Interviewer: The surface this nanobody covers is a stretch of strands and loops on a MORN repeat variant from Streptomyces.

The target sequence: MTSPKRIDIDDPEVDMDGGGNLSYKGEPFTGEVAEYAGDSLISLDEYADGVLHGKSQEWHLNGTLSSAGRAKHGHPVGTWKQWHPNGSIASERVFAAAGRTMLSDRAWDENGNLTREWQRNTD

The starting nanobody: QWQLVESGGGLVQAGGSLRLSCTASGFPRPISKMGWYRQTAGNEREWVAFITLALYTEYADSVKGRFTISRDNAKNTVYLQMNSLKPEDTAVYYCAARVIGFGGKSWGQGTPVTVSS

This is the structural model for those sequences.
Amino acid sequence: MTSPKRIDIDDPEVDMDGGGNLSYKGEPFTGEVAEYAGDSLISLDEYADGVLHGKSQEWHLNGTLSSAGRAKHGHPVGTWKQWHPNGSIASERVFAAAGRTMLSDRAWDENGNLTREWQRNTD
Amino acid sequence: QWQLVESGGGLVQAGGSLRLSCTASGFPRPISKMGWYRQTAGNEREWVAFITLALYTEYADSVKGRFTISRDNAKNTVYLQMNSLKPEDTAVYYCAARVIGFGGKSWGQGTPVTVSS
Repeated sequence: MTSPKRIDIDDPEVDMDGGGNLSYKGEPFTGEVAEYAGDSLISLDEYADGVLHGKSQEWHLNGTLSSAGRAKHGHPVGTWKQWHPNGSIASERVFAAAGRTMLSDRAWDENGNLTREWQRNTD
Repeated sequence: QWQLVESGGGLVQAGGSLRLSCTASGFPRPISKMGWYRQTAGNEREWVAFITLALYTEYADSVKGRFTISRDNAKNTVYLQMNSLKPEDTAVYYCAARVIGFGGKSWGQGTPVTVSS
């Protein structure tokens, strides 16, 4: 009971509906859901009661982190970051703590030049 | 509701080429990654290629050098150009997508590809 169960998103017993609810062997899943490309782990998501809840991570095939963020009840919250394969920051998106609303979005190229910047007016 | 629709499959002789397309519609947030998988009867789906929002591409070893994935953001469409096709490439090809912050994986209906000797 101390280690989370981990399943493969491509396991035939995994089913996901159009609302983001994930079941394993017919039951809402709690634990980690992994995705592989060949033998390489390329994503790992935490689920509670069939919905994304907790950490969400992705990797480039070279093993470096490509995305990281958190979700609550199937929606992104807080800061979500993406990285280029060389390890430099590629984007940063900030979501409201109450969920769903993006507050800001920034992106950079592999050389660190800002290529996109947007911030929601919250007056 | 969101959809992925594949097209471009068919019958081709070994050594030939096909171009698959997958168009995404109705998705609520940016698609962080789109990919192609393939499946023969009685077997698990196997990964073929993916392309990220930043246009980085990766391929399974079995198709590297022969297949090219690309993306047209204006059309919300991903393509798989398949060259130098072999009979072992015969499968139903599926498009899949991962949405930022949503988790999981959305699938298209599949498009069959048959490569004859």

What holds them together?

Designer: Every structure and binding effect here is computed, not measured. Numbering runs sequentially along each chain, without an antibody scheme. Binder K33, R98 and K105 form salt bridges to an acidic patch made of target D10, E35, D45 and E58. Binder W47 and F50 cover the nonpolar target residues A37, I42 and L61.

Interviewer: The first trial is R29Y in CDR1, where the arginine rests against target P76. Is the prediction better, worse or a tie?

Designer: Better, so it is carried forward. The tyrosine keeps the contact with target P76, reaches R100 and hydrogen-bonds to H75. A broad ring probably fits this patch better, and it removes a positive charge near a target arginine.

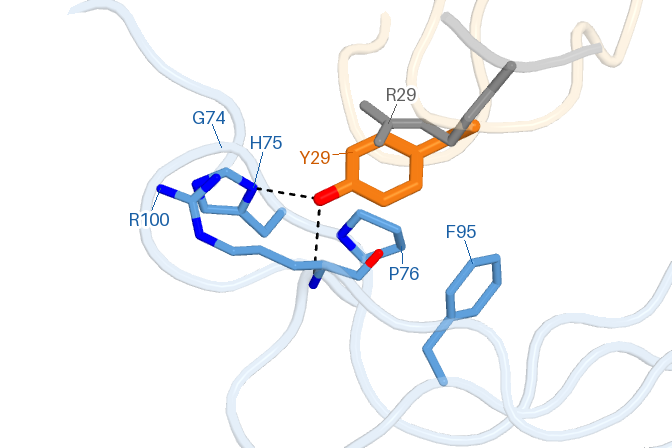
R29Y beside target H75, P76 and R100, with the old side chain gray, the new one orange and target residues blue. Throughout, dashed lines are the polar contacts of just the one model drawn; only those that persist from model to model count as bonds in the text.

Interviewer: Imagine the best design so far with just L53E, in CDR2. The leucine only grazes target Q82 and R93. How would affinity compare?

Designer: Predicted affinity is higher, and the mutation stays. The glutamate forms a salt bridge with target R93, so the gain likely comes from turning a marginal contact into a charge pair.

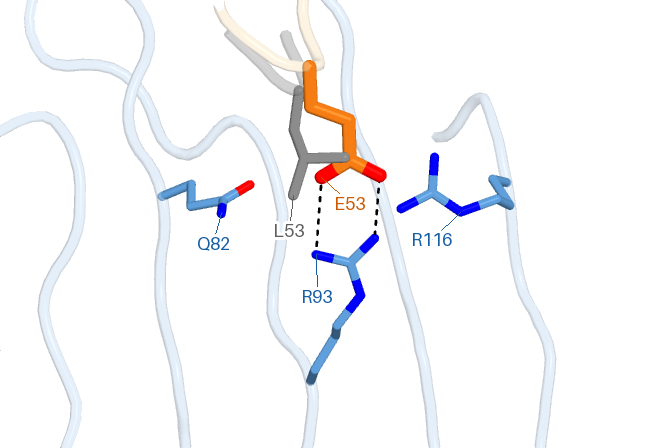
L53E with target Q82, R93 and R116.

Interviewer: In CDR3, F102 lies against target G19 and G20, and its backbone hydrogen-bonds to target Y47. Does F102N sacrifice binding strength?

Designer: No, predicted strength is preserved, but a tie leaves the best design so far unchanged. Asparagine keeps the backbone bond and adds one to the backbone of target G74, perhaps offsetting the lost ring.

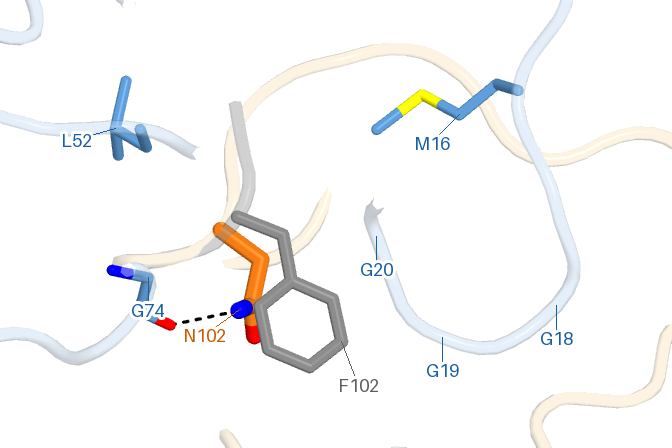
F102N near target G19, G20 and G74.

Interviewer: Is F102R, replacing that same ring, worse at binding?

Designer: No, the predictions are comparable, and phenylalanine remains. Arginine hydrogen-bonds to the target backbone at G19 and G74, apparently an even trade of packing for polar contacts.

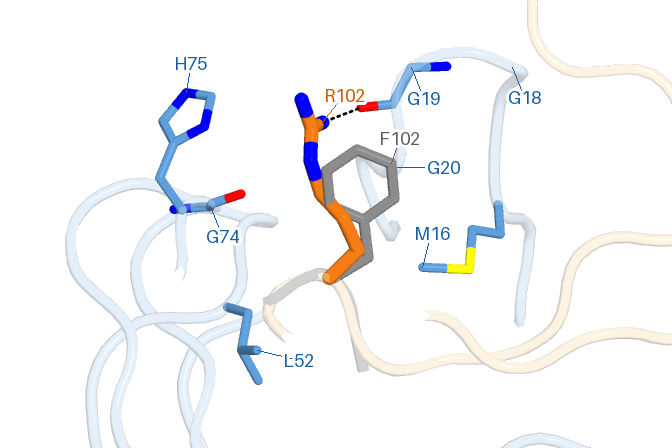
F102R near target G19, G20 and G74.

Interviewer: The binder's E58, in CDR2, leans on target L61. How would you tag E58V: better, worse or tie?

Designer: A predicted tie, so glutamate stays. Valine touches the same leucine, suggesting that this contact needs no charge.

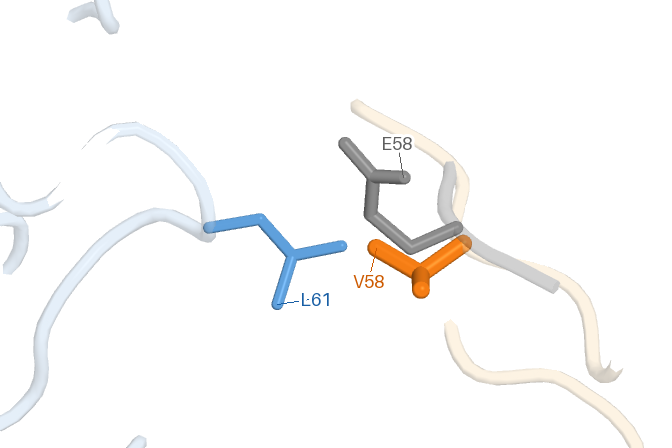
Binder E58V beside target L61.

Interviewer: Binder Y29 hydrogen-bonds to target H75 and contacts P76 and R100. With Y29W alone, how would affinity compare?

Designer: It is expected to be roughly unchanged, and tyrosine is kept. Tryptophan loses the hydrogen bond but sits against target P76, F95 and R100. That suggests aromatic packing matters more here than the particular bond.

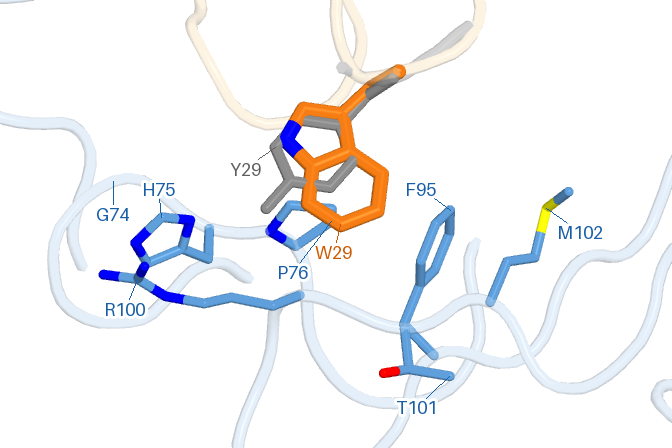
Y29W among target H75, P76, F95 and R100.

Interviewer: The next trial combines K33R, Y56H and F102R. K33, in CDR1, pairs with target E58. Y56, in CDR2, hydrogen-bonds to target H84 and E110 and touches P85, while F102 covers target G19 and G20. Does the combination sacrifice strength?

Designer: No, predicted strength improves, and all three are carried forward. Binder R33 bridges to target E35 and E58, and meets I42 through packing and a hydrogen bond to its backbone. Binder H56 retains only the contact with target P85, and R102 bonds to the backbone of target G19 and G74. Arginine's wider reach at 33 is a plausible cause, but although F102R alone ties, neither other mutation is isolated.

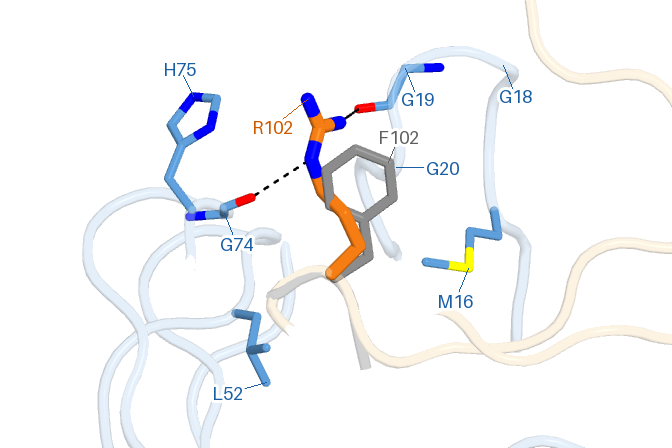
F102R, one of the combined mutations, near target G19, G20 and G74.

Interviewer: Binder H56 now rests on target P85. Is H56N worse than the best design so far?

Designer: No, they are computed to be comparable, so histidine stays. Asparagine touches target H60 as well as P85, and a ring seems unnecessary.

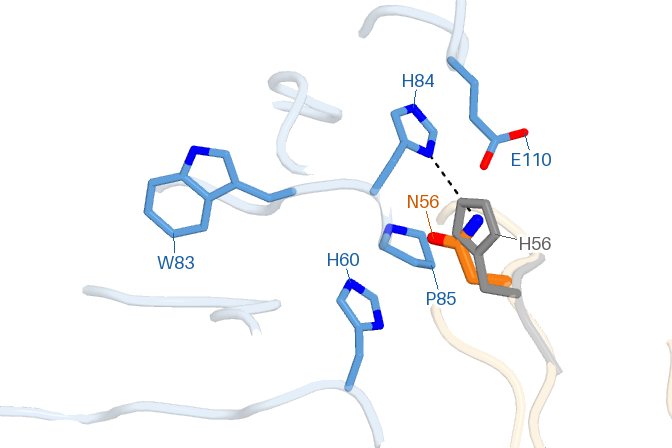
H56N with target H60, H84 and P85.

Interviewer: A54, in CDR2, scarcely reaches target H84 and A90. Is A54Q better, worse or a tie?

Designer: The prediction is a tie, and alanine remains. Glutamine fits against both residues and hydrogen-bonds to target Q82. The cost of ordering a flexible side chain may cancel the benefit.

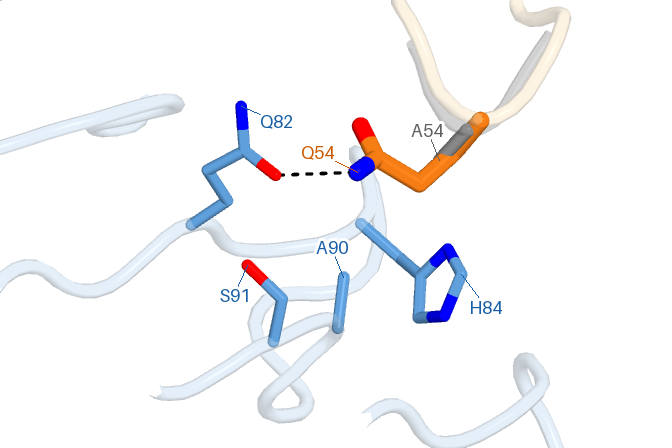
A54Q with target Q82, H84 and A90.

Interviewer: Suppose the only change is P30Q in CDR1, where proline contacts target R93. What happens to affinity?

Designer: Modelled affinity is about the same, so proline is kept. Glutamine lies against the same arginine, a contact that apparently does not depend on proline's rigidity.

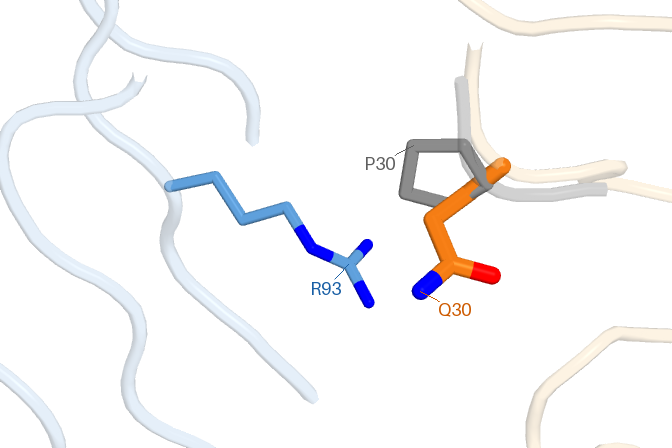
P30Q beside target R93.

Interviewer: R98, in CDR3, forms salt bridges with target D45 and E58 and hydrogen bonds with S43 and S56. Does R98Y cost binding strength?

Designer: No, strength is predicted to hold, though arginine stays. Tyrosine instead hydrogen-bonds to target E35 and lies against I42, while binder R33 loses its salt bridge to E35. The contacts do not readily explain why losing these charge pairs is tolerated.

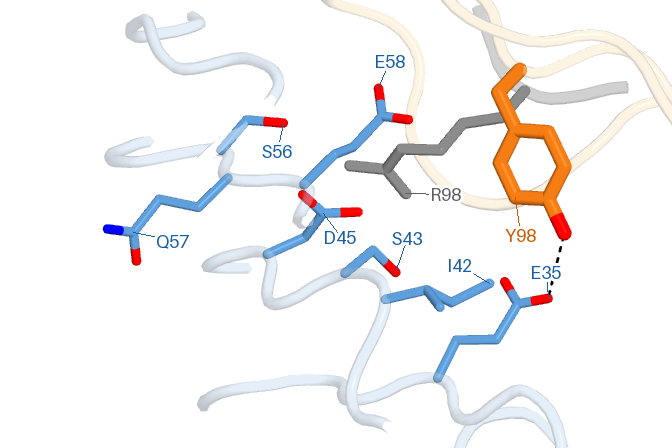
R98Y among target E35, I42, D45 and E58.

Interviewer: Back at binder A54, with its faint contact to target H84 and A90, is A54H worse?

Designer: No, it is comparable in the predictions, and is not adopted. Histidine hydrogen-bonds to target Q82 and touches A90. As with glutamine, there seems to be room here but little reward for filling it.

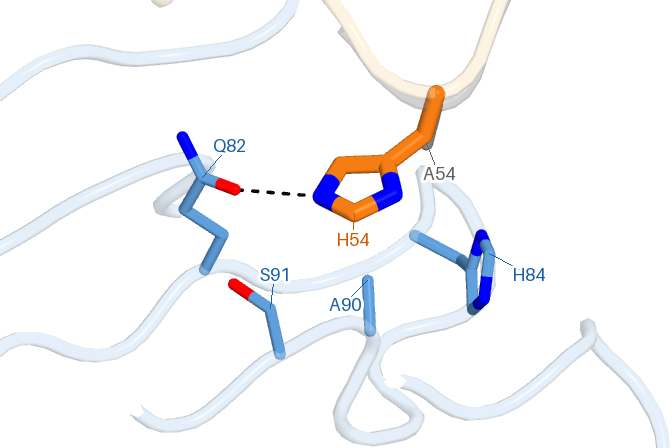
A54H with target Q82, H84 and A90.

Interviewer: Binder R33 pairs with target E35 and E58 and contacts I42. Which tag does R33Y get: better, worse or tie?

Designer: Worse, by prediction, so arginine stays. Tyrosine still touches those residues and hydrogen-bonds to target E35, but the salt bridges and the bond to the I42 backbone are gone. A neutral ring probably complements these acids less well than a positive charge.

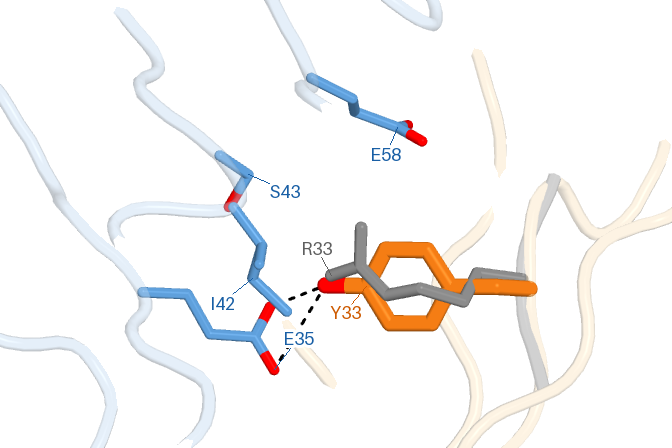
R33Y among target E35, I42, S43 and E58.

Interviewer: Binder R102 bonds to the backbone of target G19 and G74. Picture R102Y on its own. How does affinity compare?

Designer: Computed affinity is roughly unchanged, and arginine remains. Tyrosine covers target G19 and G20 as phenylalanine does, and keeps the backbone bond to Y47. This surface seems to accept either packing or hydrogen bonding.

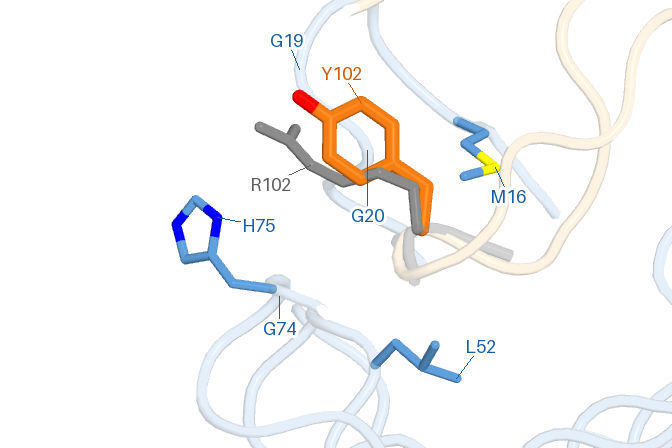
R102Y near target G19, G20 and G74.

Interviewer: Now take H56N, R102L and K105R together. H56 touches target P85, and R102 bonds to target G19, G74 and Y47. K105, in CDR3, pairs with target D10 and E35 and leans on I9. Is strength sacrificed?

Designer: No, predicted strength is preserved, and the set is not carried forward. Binder N56 meets target H60 and P85, R105 reproduces the lysine's contacts, and L102 only brushes the target. Keeping the charge at 105 may help, though individual gains and losses could be cancelling.

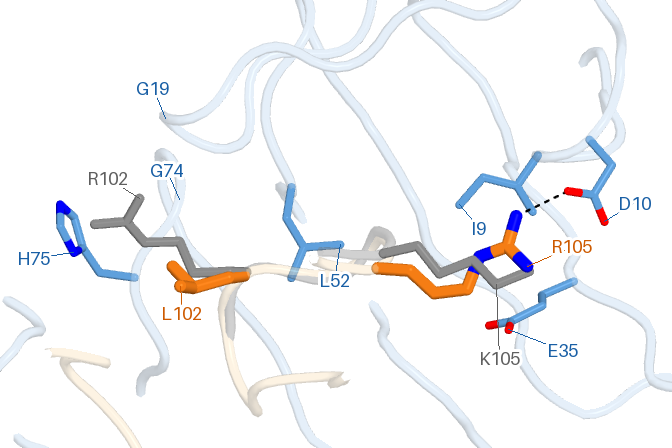
K105R and R102L with target I9, D10, E35, L52 and G74.

Interviewer: Is H56K, replacing the histidine against target P85, worse at binding than the best design so far?

Designer: No, the two are predicted to be comparable, so histidine stays. Lysine rests on the same proline, which appears to accept quite different neighbours.

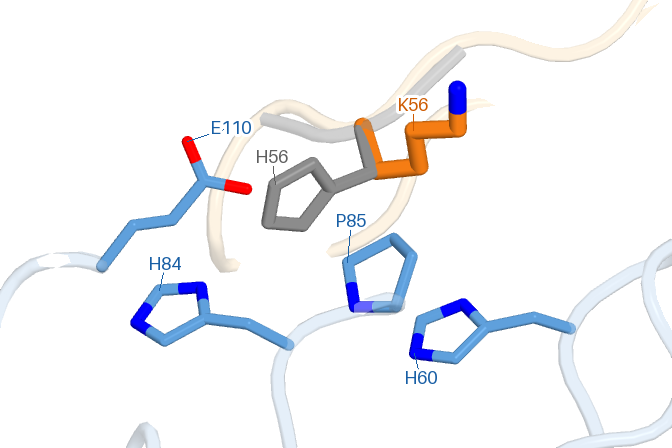
H56K with target H60, H84, P85 and E110.

Interviewer: Which design comes out best overall?

Designer: The one carrying R29Y, K33R, L53E, Y56H and F102R. It is predicted to bind far better than the start, with a confidently modelled interface.

Its sequence: QWQLVESGGGLVQAGGSLRLSCTASGFPYPISRMGWYRQTAGNEREWVAFITEALHTEYADSVKGRFTISRDNAKNTVYLQMNSLKPEDTAVYYCAARVIGRGGKSWGQGTPVTVSS

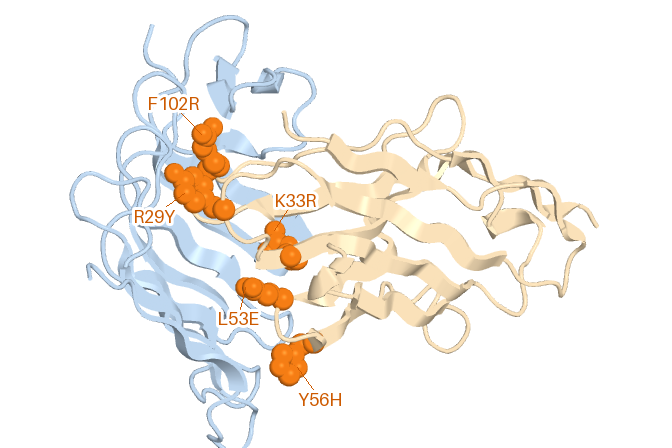
The final complex, with the target pale blue, the binder pale orange and side chains that differ from the start as orange spheres.

Interviewer: So what does this target want from a binder?

Designer: The predictions favor an aromatic residue at binder position 29 against target P76 and R100, glutamate at 53 facing target R93, and arginine at 33 between target E35 and E58. Binder Y37, W47, F50 and I100 also line the interface, though their importance is untested, and position 105 meets target D10 and E35 with either lysine or arginine.

Binder positions 30, 54, 56, 58, 98 and 102 tolerate the alternatives tried, and extra contacts there need not raise predicted affinity. The choices to avoid are those that seem to mismatch the target's charges: arginine at 29 near target R100, leucine at 53 where a salt bridge is available, and tyrosine at 33 in the acidic patch.